The binder covered a largely hydrophobic surface of the quinol monooxygenase YgiN, where strands bearing Phe8, Leu82 and His85 meet helices bearing Leu63, Ile72 and Met76. Every effect reported here rests on a computed assessment of a predicted structure; nothing was measured.

Target: MYGLIGKFRAVPGQRDALVAILLEDVSAMPGCLSYVVAQDPGDADALWVTEVWDSRASHQASLSLPQVKDAIARAMPLIAGLDQHIETVPAGGYGIRAPG

Starting nanobody: QVQLVESGGGLVQPGGSLRLSCVASGFIDLYTLLLDSGWFRQAPGKEREGLSRITGGAGATTSYSDSVKGRFTISRDNAKNTVYLQMNSLKPEDTAVYYCARSKRPNTSDWDYAYWGQGTQVTVSS

In silico complex, binder last:
Amino acid sequence: MYGLIGKFRAVPGQRDALVAILLEDVSAMPGCLSYVVAQDPGDADALWVTEVWDSRASHQASLSLPQVKDAIARAMPLIAGLDQHIETVPAGGYGIRAPG
Amino acid sequence: QVQLVESGGGLVQPGGSLRLSCVASGFIDLYTLLLDSGWFRQAPGKEREGLSRITGGAGATTSYSDSVKGRFTISRDNAKNTVYLQMNSLKPEDTAVYYCARSKRPNTSDWDYAYWGQGTQVTVSS
Repeated sequence: MYGLIGKFRAVPGQRDALVAILLEDVSAMPGCLSYVVAQDPGDADALWVTEVWDSRASHQASLSLPQVKDAIARAMPLIAGLDQHIETVPAGGYGIRAPG
Repeated sequence: QVQLVESGGGLVQPGGSLRLSCVASGFIDLYTLLLDSGWFRQAPGKEREGLSRITGGAGATTSYSDSVKGRFTISRDNAKNTVYLQMNSLKPEDTAVYYCARSKRPNTSDWDYAYWGQGTQVTVSS
């Protein structure tokens, strides 16, 4: 499994709009086992994304999907910056789709 | 794998201007797009020199080395996955191969860059 944890800083006032874009079509990404977008309770402009993929290759393939490219293009002007970028090797968990 | 390709180099007379472009392609996610971008140069027999950088995201912060401050301007167009270096008032000592790069981590203050282009030649001579 391949994991990603990111902390994004939205442009002030745009966090809700950014969250909405990131949550579009998340259920239609082959090989995505979990995709969670969470607001930071201590910072009104910050949010977290936690991703679990069956493989790095499945994550890379998702970047070719038209809906993912469109979401990235619409999200970028709403993002002031990236505060954290962490790769993980998920060992498992509850609420993760079974591979395959 | 993100690929970076520089273009816009060439021969120019002293006092002239050039605009370099750095196009990113390949597997480009939000994390890669939000990393810091930088321009570097290397003249024959010299060490590679950091020139300018721009932070990822909207409302970007820029910085410049003293050797180019006031003459060079970094910018980017996220819709085109492109970073630019506008070079004005060019001097013979600006002759070098110019490289674009992306940082290893977000918001780095060190010139620690992990992804590099192949370079574009800039020659300033009469």

Numbering is sequential along each chain, not an antibody scheme. The binder's CDR1 lay across this surface, with CDR2 beside target Ile79 and CDR3 beside target Leu82. Each candidate was made from, and compared with, the best design so far, called the parent.

## Candidate 1

The change p.Leu33Asp replaced a CDR1 leucine that rested on target Met76. The call was that predicted binding went down, so the parent stayed. Asp33 still met Met76, but a carboxylate is probably a poor partner for methionine. Elsewhere, CDR2 gained backbone hydrogen bonds to target Ala80, while binder Asn107 lost its bond to target Leu82.

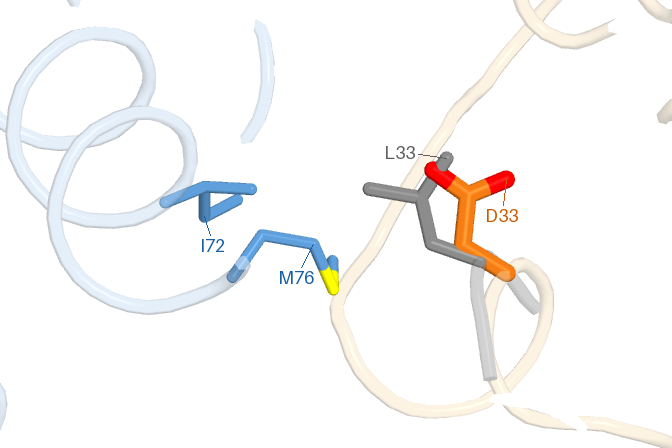
The p.Leu33Asp site, with the old side chain gray, the new one orange, and target Ile72 and Met76 blue. The close-ups each come from a single predicted structure, whose polar contacts are dashed; the text goes by what most predictions agree on, which may be fewer bonds.

## Candidate 2

This candidate combined p.Ile28Tyr, p.Asp29Lys and p.Leu34Asn in CDR1 with p.Gly56Lys in CDR2. Asp29 had touched target His59 and Leu63, and Leu34 target Phe8, Met76, Ile79 and Leu82; the other two only grazed the surface. The computed verdict was strongly detrimental, and the set was dropped. No reliable placement of the binder emerged, so contacts could not explain the loss or single out a change.

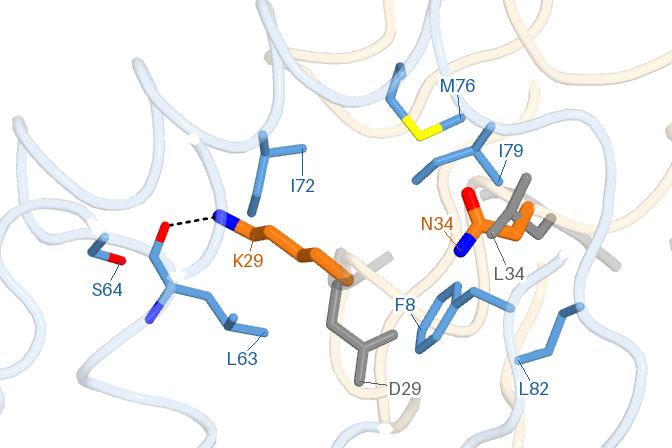
Changes p.Leu34Asn and p.Asp29Lys, with target residues including Phe8, Leu63 and Met76.

## Candidate 3

In CDR2, p.Ala58Val enlarged a residue whose backbone hydrogen-bonded to that of target Ile79. In the model it seemed to bind more strongly than the parent, and it was carried forward. Val58 kept the bond and added contacts with target Val11, Pro77 and Ile79, suggesting that the branched side chain buried more nonpolar surface.

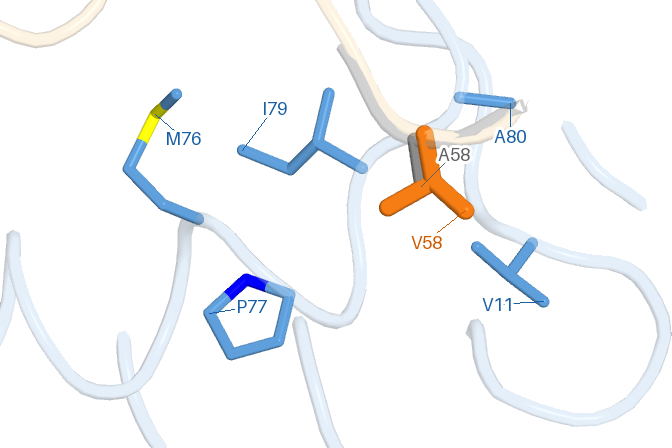
The p.Ala58Val site, with target Val11, Pro77 and Ile79.

## Candidate 4

The change p.Asp29Ala trimmed the CDR1 aspartate lying against target His59 and Leu63. This binder was predicted to underperform the parent by a wide margin and was set aside. Ala29 reached only Leu63, and binder Tyr31 lost touch with target Gly6. A polar group near the histidine may have mattered.

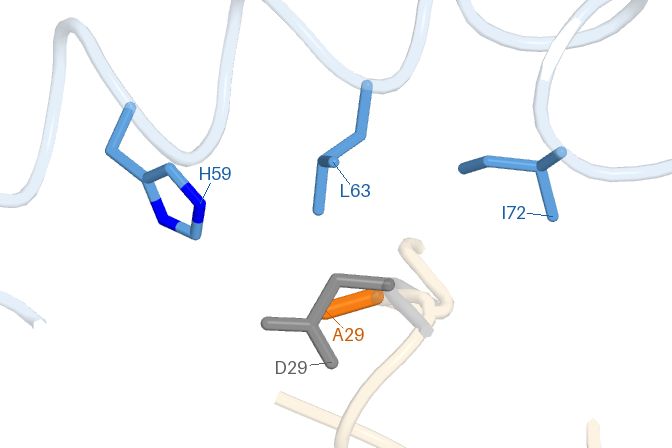
The p.Asp29Ala site, with target His59, Leu63 and Ile72.

## Candidate 5

Here p.Tyr31Arg came with p.Leu33Tyr, both in CDR1. Tyr31 had lain on target Gly6, Phe8, Leu82 and His85, and Leu33 on target Met76. According to the prediction, the pair bound far worse than the parent, which was retained. Arg31 formed a salt bridge with target Glu51 and exchanged Gly6 for Leu4, while Tyr33 stayed on Met76. The salt bridge may not have repaid burying a charge, although neither change was tested alone.

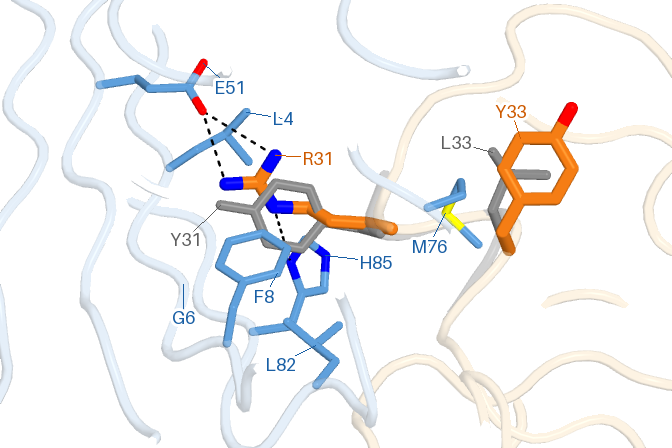
Changes p.Tyr31Arg and p.Leu33Tyr, with target Phe8, Glu51, Met76 and His85.

## Candidate 6

The change p.Tyr31Asn put a small amide where the same ring had spanned the target's strands. Predicted binding was down, and tyrosine stayed. Asn31 touched target Leu82 and hydrogen-bonded to His85, but fell short of Gly6 and Phe8. The ring's reach was probably worth more than the new bond.

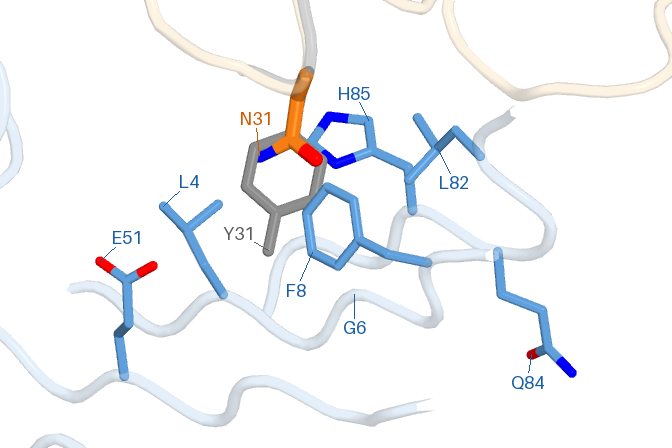
The p.Tyr31Asn site, with target Gly6, Phe8, Leu82 and His85.

## Candidate 7

This candidate paired p.Leu35Ile in CDR1 with p.Pro106Tyr in CDR3. Both old residues had touched target Leu82, the proline also Asp83 and Gln84. The pair was computed to be detrimental and was discarded. Ile35 made no lasting contact, Tyr106 traded target Asp83 and Gln84 for a hydrogen-bonded contact with His85, and binder Asp29 left target His59. Lost packing at either changed site could have been responsible.

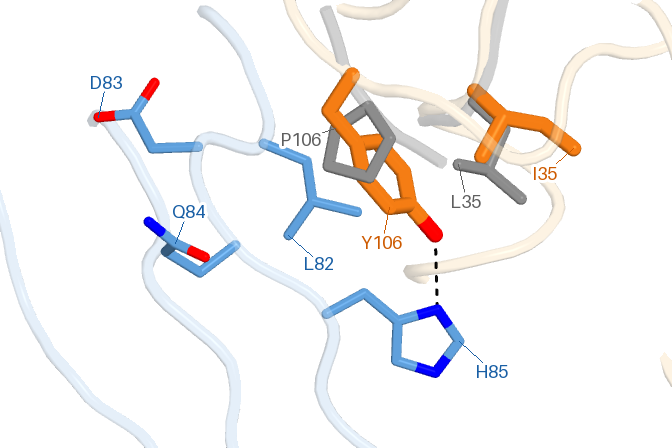
Changes p.Pro106Tyr and p.Leu35Ile, with target Leu82 through His85.

## Candidate 8

Next came p.Phe27Leu in CDR1 and p.Gly59Gln in CDR2. Phe27 had leaned on target Gln60, while binder Gly59 had no consistent partner. The modelled variant appeared to bind more strongly than the parent and replaced it. Leu27 touched target Leu63 and Ser64 and made a backbone hydrogen bond to Gln60. Binder Gln59 and Val58 both bonded backbone to backbone with target Ala80, though the valine gave up packing against Val11 and Ile79. The strand-like pairing plausibly helped, but this comparison could not divide the credit.

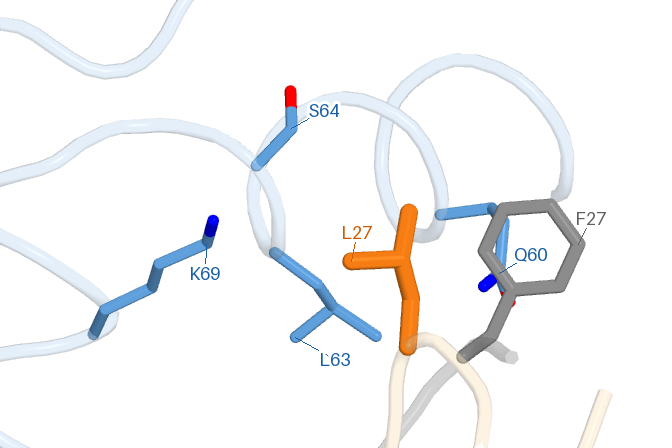
The p.Phe27Leu site, with target Gln60, Leu63 and Ser64.

## Candidate 9

Here p.Leu33Asn accompanied p.Gly57Ala. Leu33 had covered target Met76, and Gly57 in CDR2 had brushed target Ile79, Ala80 and Gly81. This binder fell far behind the parent in predicted binding and was dropped. Asn33 still touched Met76, but binder Val58 and Gln59 lost backbone bonds to target Ile79 and Ala80, respectively. The added methyl may have disturbed CDR2, the amide may have suited methionine poorly, or both.

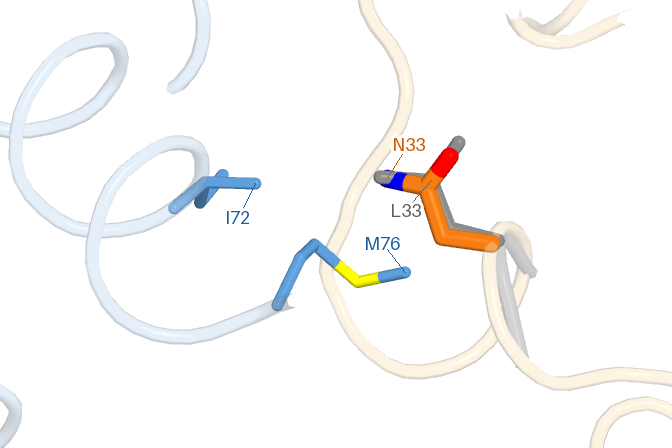
The p.Leu33Asn site, with target Ile72 and Met76.

## Candidate 10

The change p.Asp29Glu lengthened the acid beside target His59 and Leu63. The prediction had it binding far worse than the parent, so it was not kept. Glu29 lost His59, and binder Leu27 lost its hold on target Gln60, Leu63 and Ser64, although binder Tyr31 gained a bond to target Gly6. Charge alone was apparently not enough here.

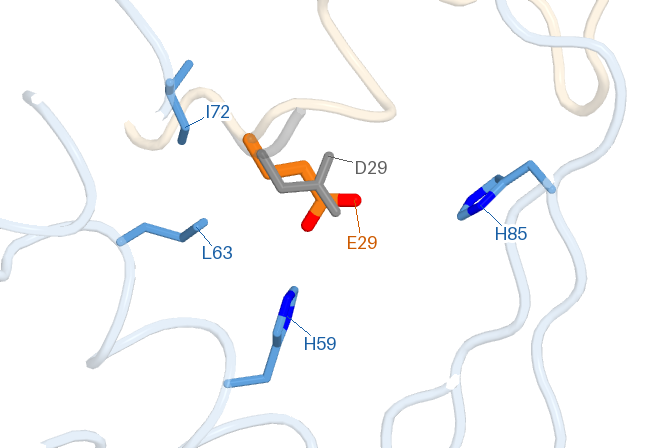
The p.Asp29Glu site, with target His59, Leu63, Ile72 and His85.

## Candidate 11

With p.Asp29Ser, a hydroxyl replaced that same carboxylate by target His59 and Leu63. The call was lower predicted binding, and the parent stood. Ser29 kept only Leu63, and binder Leu27 shifted its contacts to simple packing on target Gln60. Alanine, glutamate and serine had all lost His59; serine perhaps cost least because it was both short and polar.

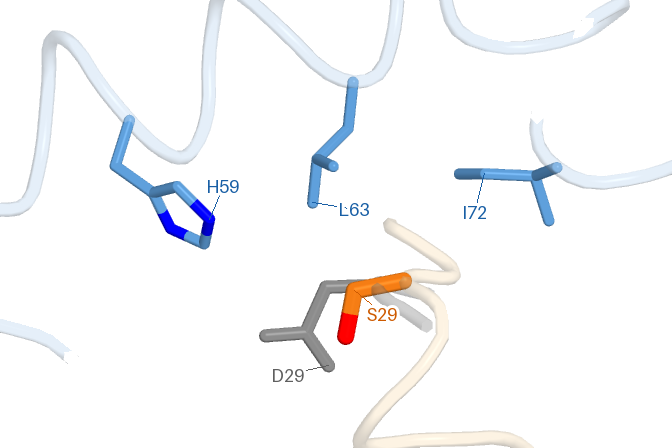
The p.Asp29Ser site, with target His59, Leu63 and Ile72.

## Candidate 12

This candidate joined p.Ile28Leu, p.Asp29Ser and p.Ser37Met in CDR1 with p.Tyr113Phe in CDR3. Ile28 had skimmed target Leu63 and Ile72, Asp29 had met target His59 and Leu63, and the others had no stable contact. The computed verdict was beneficial, and all four were carried forward.

Ser29 again kept only Leu63, Leu28 remained marginal, and Met37 and Phe113 gained no partner. Binder Tyr31 switched its hydrogen bond from target Glu51 to the Gly6 backbone, and binder Leu35 settled on target Leu82. Since serine alone had been unfavorable, one or more of its companions presumably compensated, perhaps by shaping the loops; the contacts did not show how.

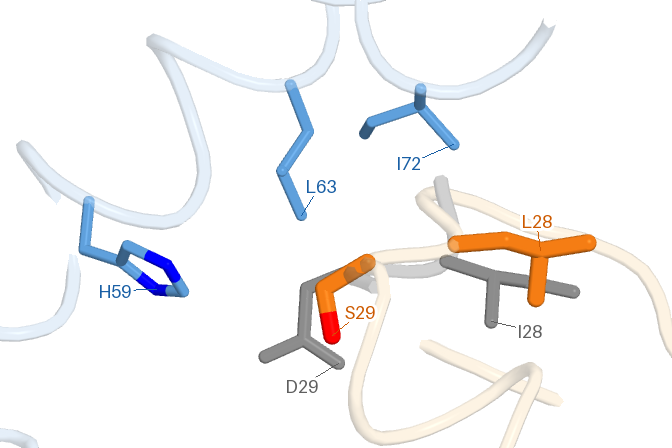
Changes p.Asp29Ser and p.Ile28Leu, with target His59, Leu63 and Ile72.

## Candidate 13

The change p.Leu34Ile moved the branch point of the CDR1 residue seated among target Phe8, Met76, Ile79 and Leu82. In the model it seemed to bind far less strongly than the parent, and leucine stayed. Ile34 lost Ile79, and binder Tyr31 switched its bond back to target Glu51. With size unchanged, shape was the likely issue.

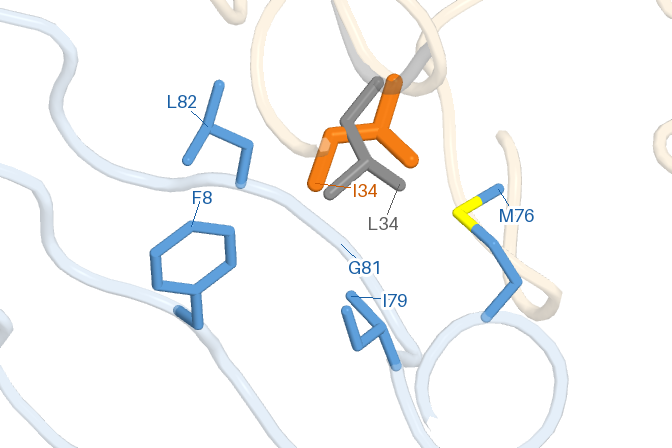
The p.Leu34Ile site, with target Phe8, Met76, Ile79 and Leu82.

## Candidate 14

With p.Leu34Trp, an indole took the leucine's place in that hydrophobic cluster. This binder was predicted to underperform the parent severely and was rejected. Trp34 reached target Ala80 and Gly81 but lost Phe8, and binder Tyr31 again traded its bond to target Gly6 for Glu51. The ring was probably too large to sit as leucine had.

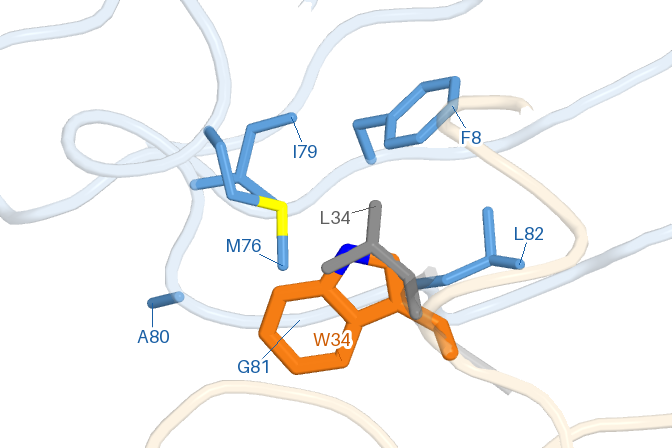
The p.Leu34Trp site, with target Phe8, Met76 and Ile79 through Leu82.

## Candidate 15

In CDR3, p.Pro106Phe replaced the proline lying along target Leu82, Asp83 and Gln84. According to the prediction, it bound far worse than the parent, so proline remained. Phe106 missed Gln84, binder Asn107 lost its bond to the target Leu82 backbone, and binder Leu35 left target His85. Proline's compact, rigid ring may have held the loop against the strand.

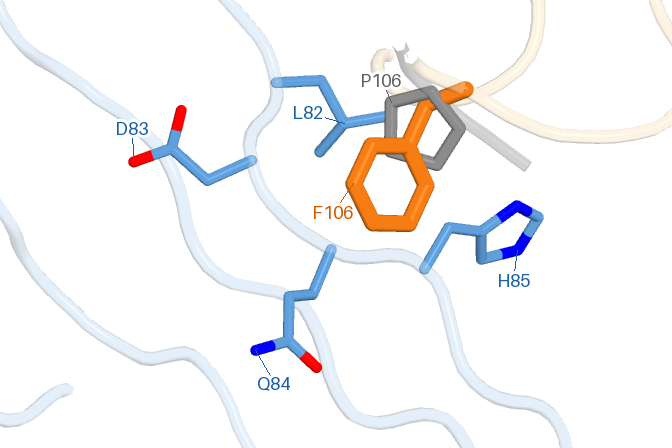
The p.Pro106Phe site, with target Leu82 through His85.

## Candidate 16

The change p.Gln59Gly restored glycine where the CDR2 glutamine had touched and backbone-paired with target Ala80. Predicted binding went down, and glutamine was kept. Gly59 made no persistent contact, and binder Val58 lost its own bond to Ala80 while regaining packing on target Val11 and Ile79. This isolated a contribution from Gln59, plausibly because glycine left the backbone too flexible to pair well.

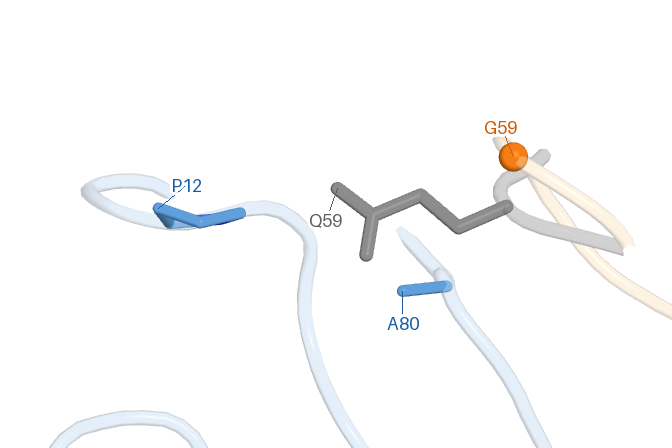
The p.Gln59Gly site, with target Pro12 and Ala80.

## Candidate 17

This candidate combined p.Ser29Arg, p.Leu30Phe, p.Gly57Arg and p.Pro106Leu. Ser29 had touched target Leu63, and Leu30 target Phe8, Ile72, Met76 and Ile79; Gly57 had grazed target Ile79 through Gly81, and Pro106 had covered target Leu82 through Gln84. The computed verdict was heavily detrimental, and the parent stood. The binder could not be placed with confidence, so crowding by the larger side chains was only a guess.

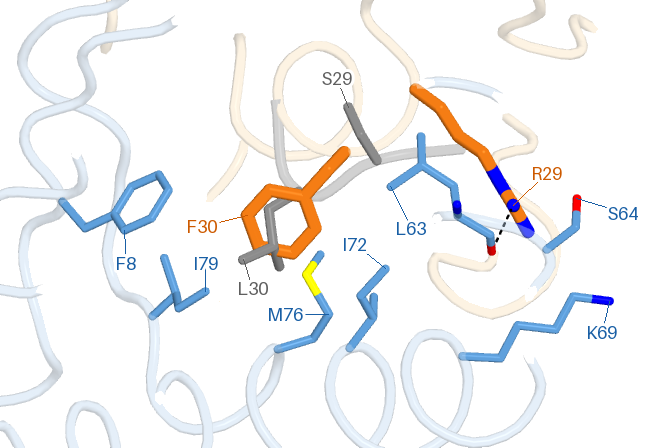
Changes p.Leu30Phe and p.Ser29Arg, with target Phe8, Leu63, Ile72 and Met76.

## The resulting design

Candidate 12 was best overall, with a confidently modelled interface and far better predicted binding than the start. It carried p.Phe27Leu, p.Ile28Leu, p.Asp29Ser, p.Ser37Met, p.Ala58Val, p.Gly59Gln and p.Tyr113Phe.

Its sequence: QVQLVESGGGLVQPGGSLRLSCVASGLLSLYTLLLDMGWFRQAPGKEREGLSRITGGVQATTSYSDSVKGRFTISRDNAKNTVYLQMNSLKPEDTAVYYCARSKRPNTSDWDFAYWGQGTQVTVSS

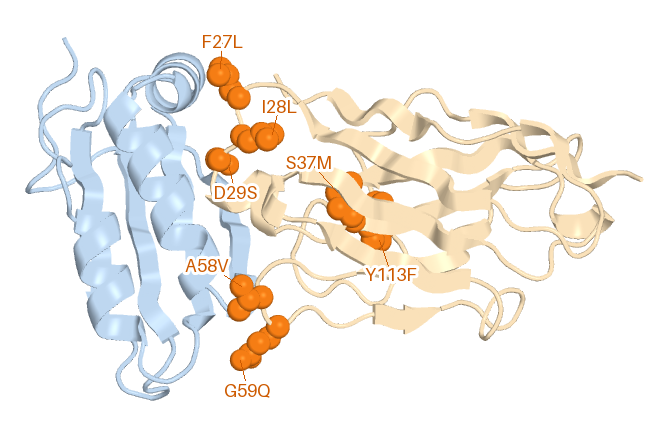
The whole final complex, with the target pale blue, the binder pale orange, and side chains differing from the start as orange spheres.

For this target, the predictions favored a hydrophobic CDR1 of closely matched shape. That meant Leu34 among target Phe8, Met76, Ile79 and Leu82, the Tyr31 ring across the strands, and nonpolar Leu33 on target Met76. Binder Leu27, Leu30 and Leu35 extended that surface, though none was varied alone. Binder position 29 did best short and polar: aspartate among single changes, serine only with its companions.

Along target Ile79 through Gln84, the predictions favored hydrogen bonds to the backbone, supplied by binder Val58, Gln59 and Asn107, with compact Pro106 alongside. They disfavored, in the binder, an acid at 33, a small amide at 31, isoleucine or tryptophan at 34, alanine or glutamate at 29, glycine at 59, and an aromatic ring at 106.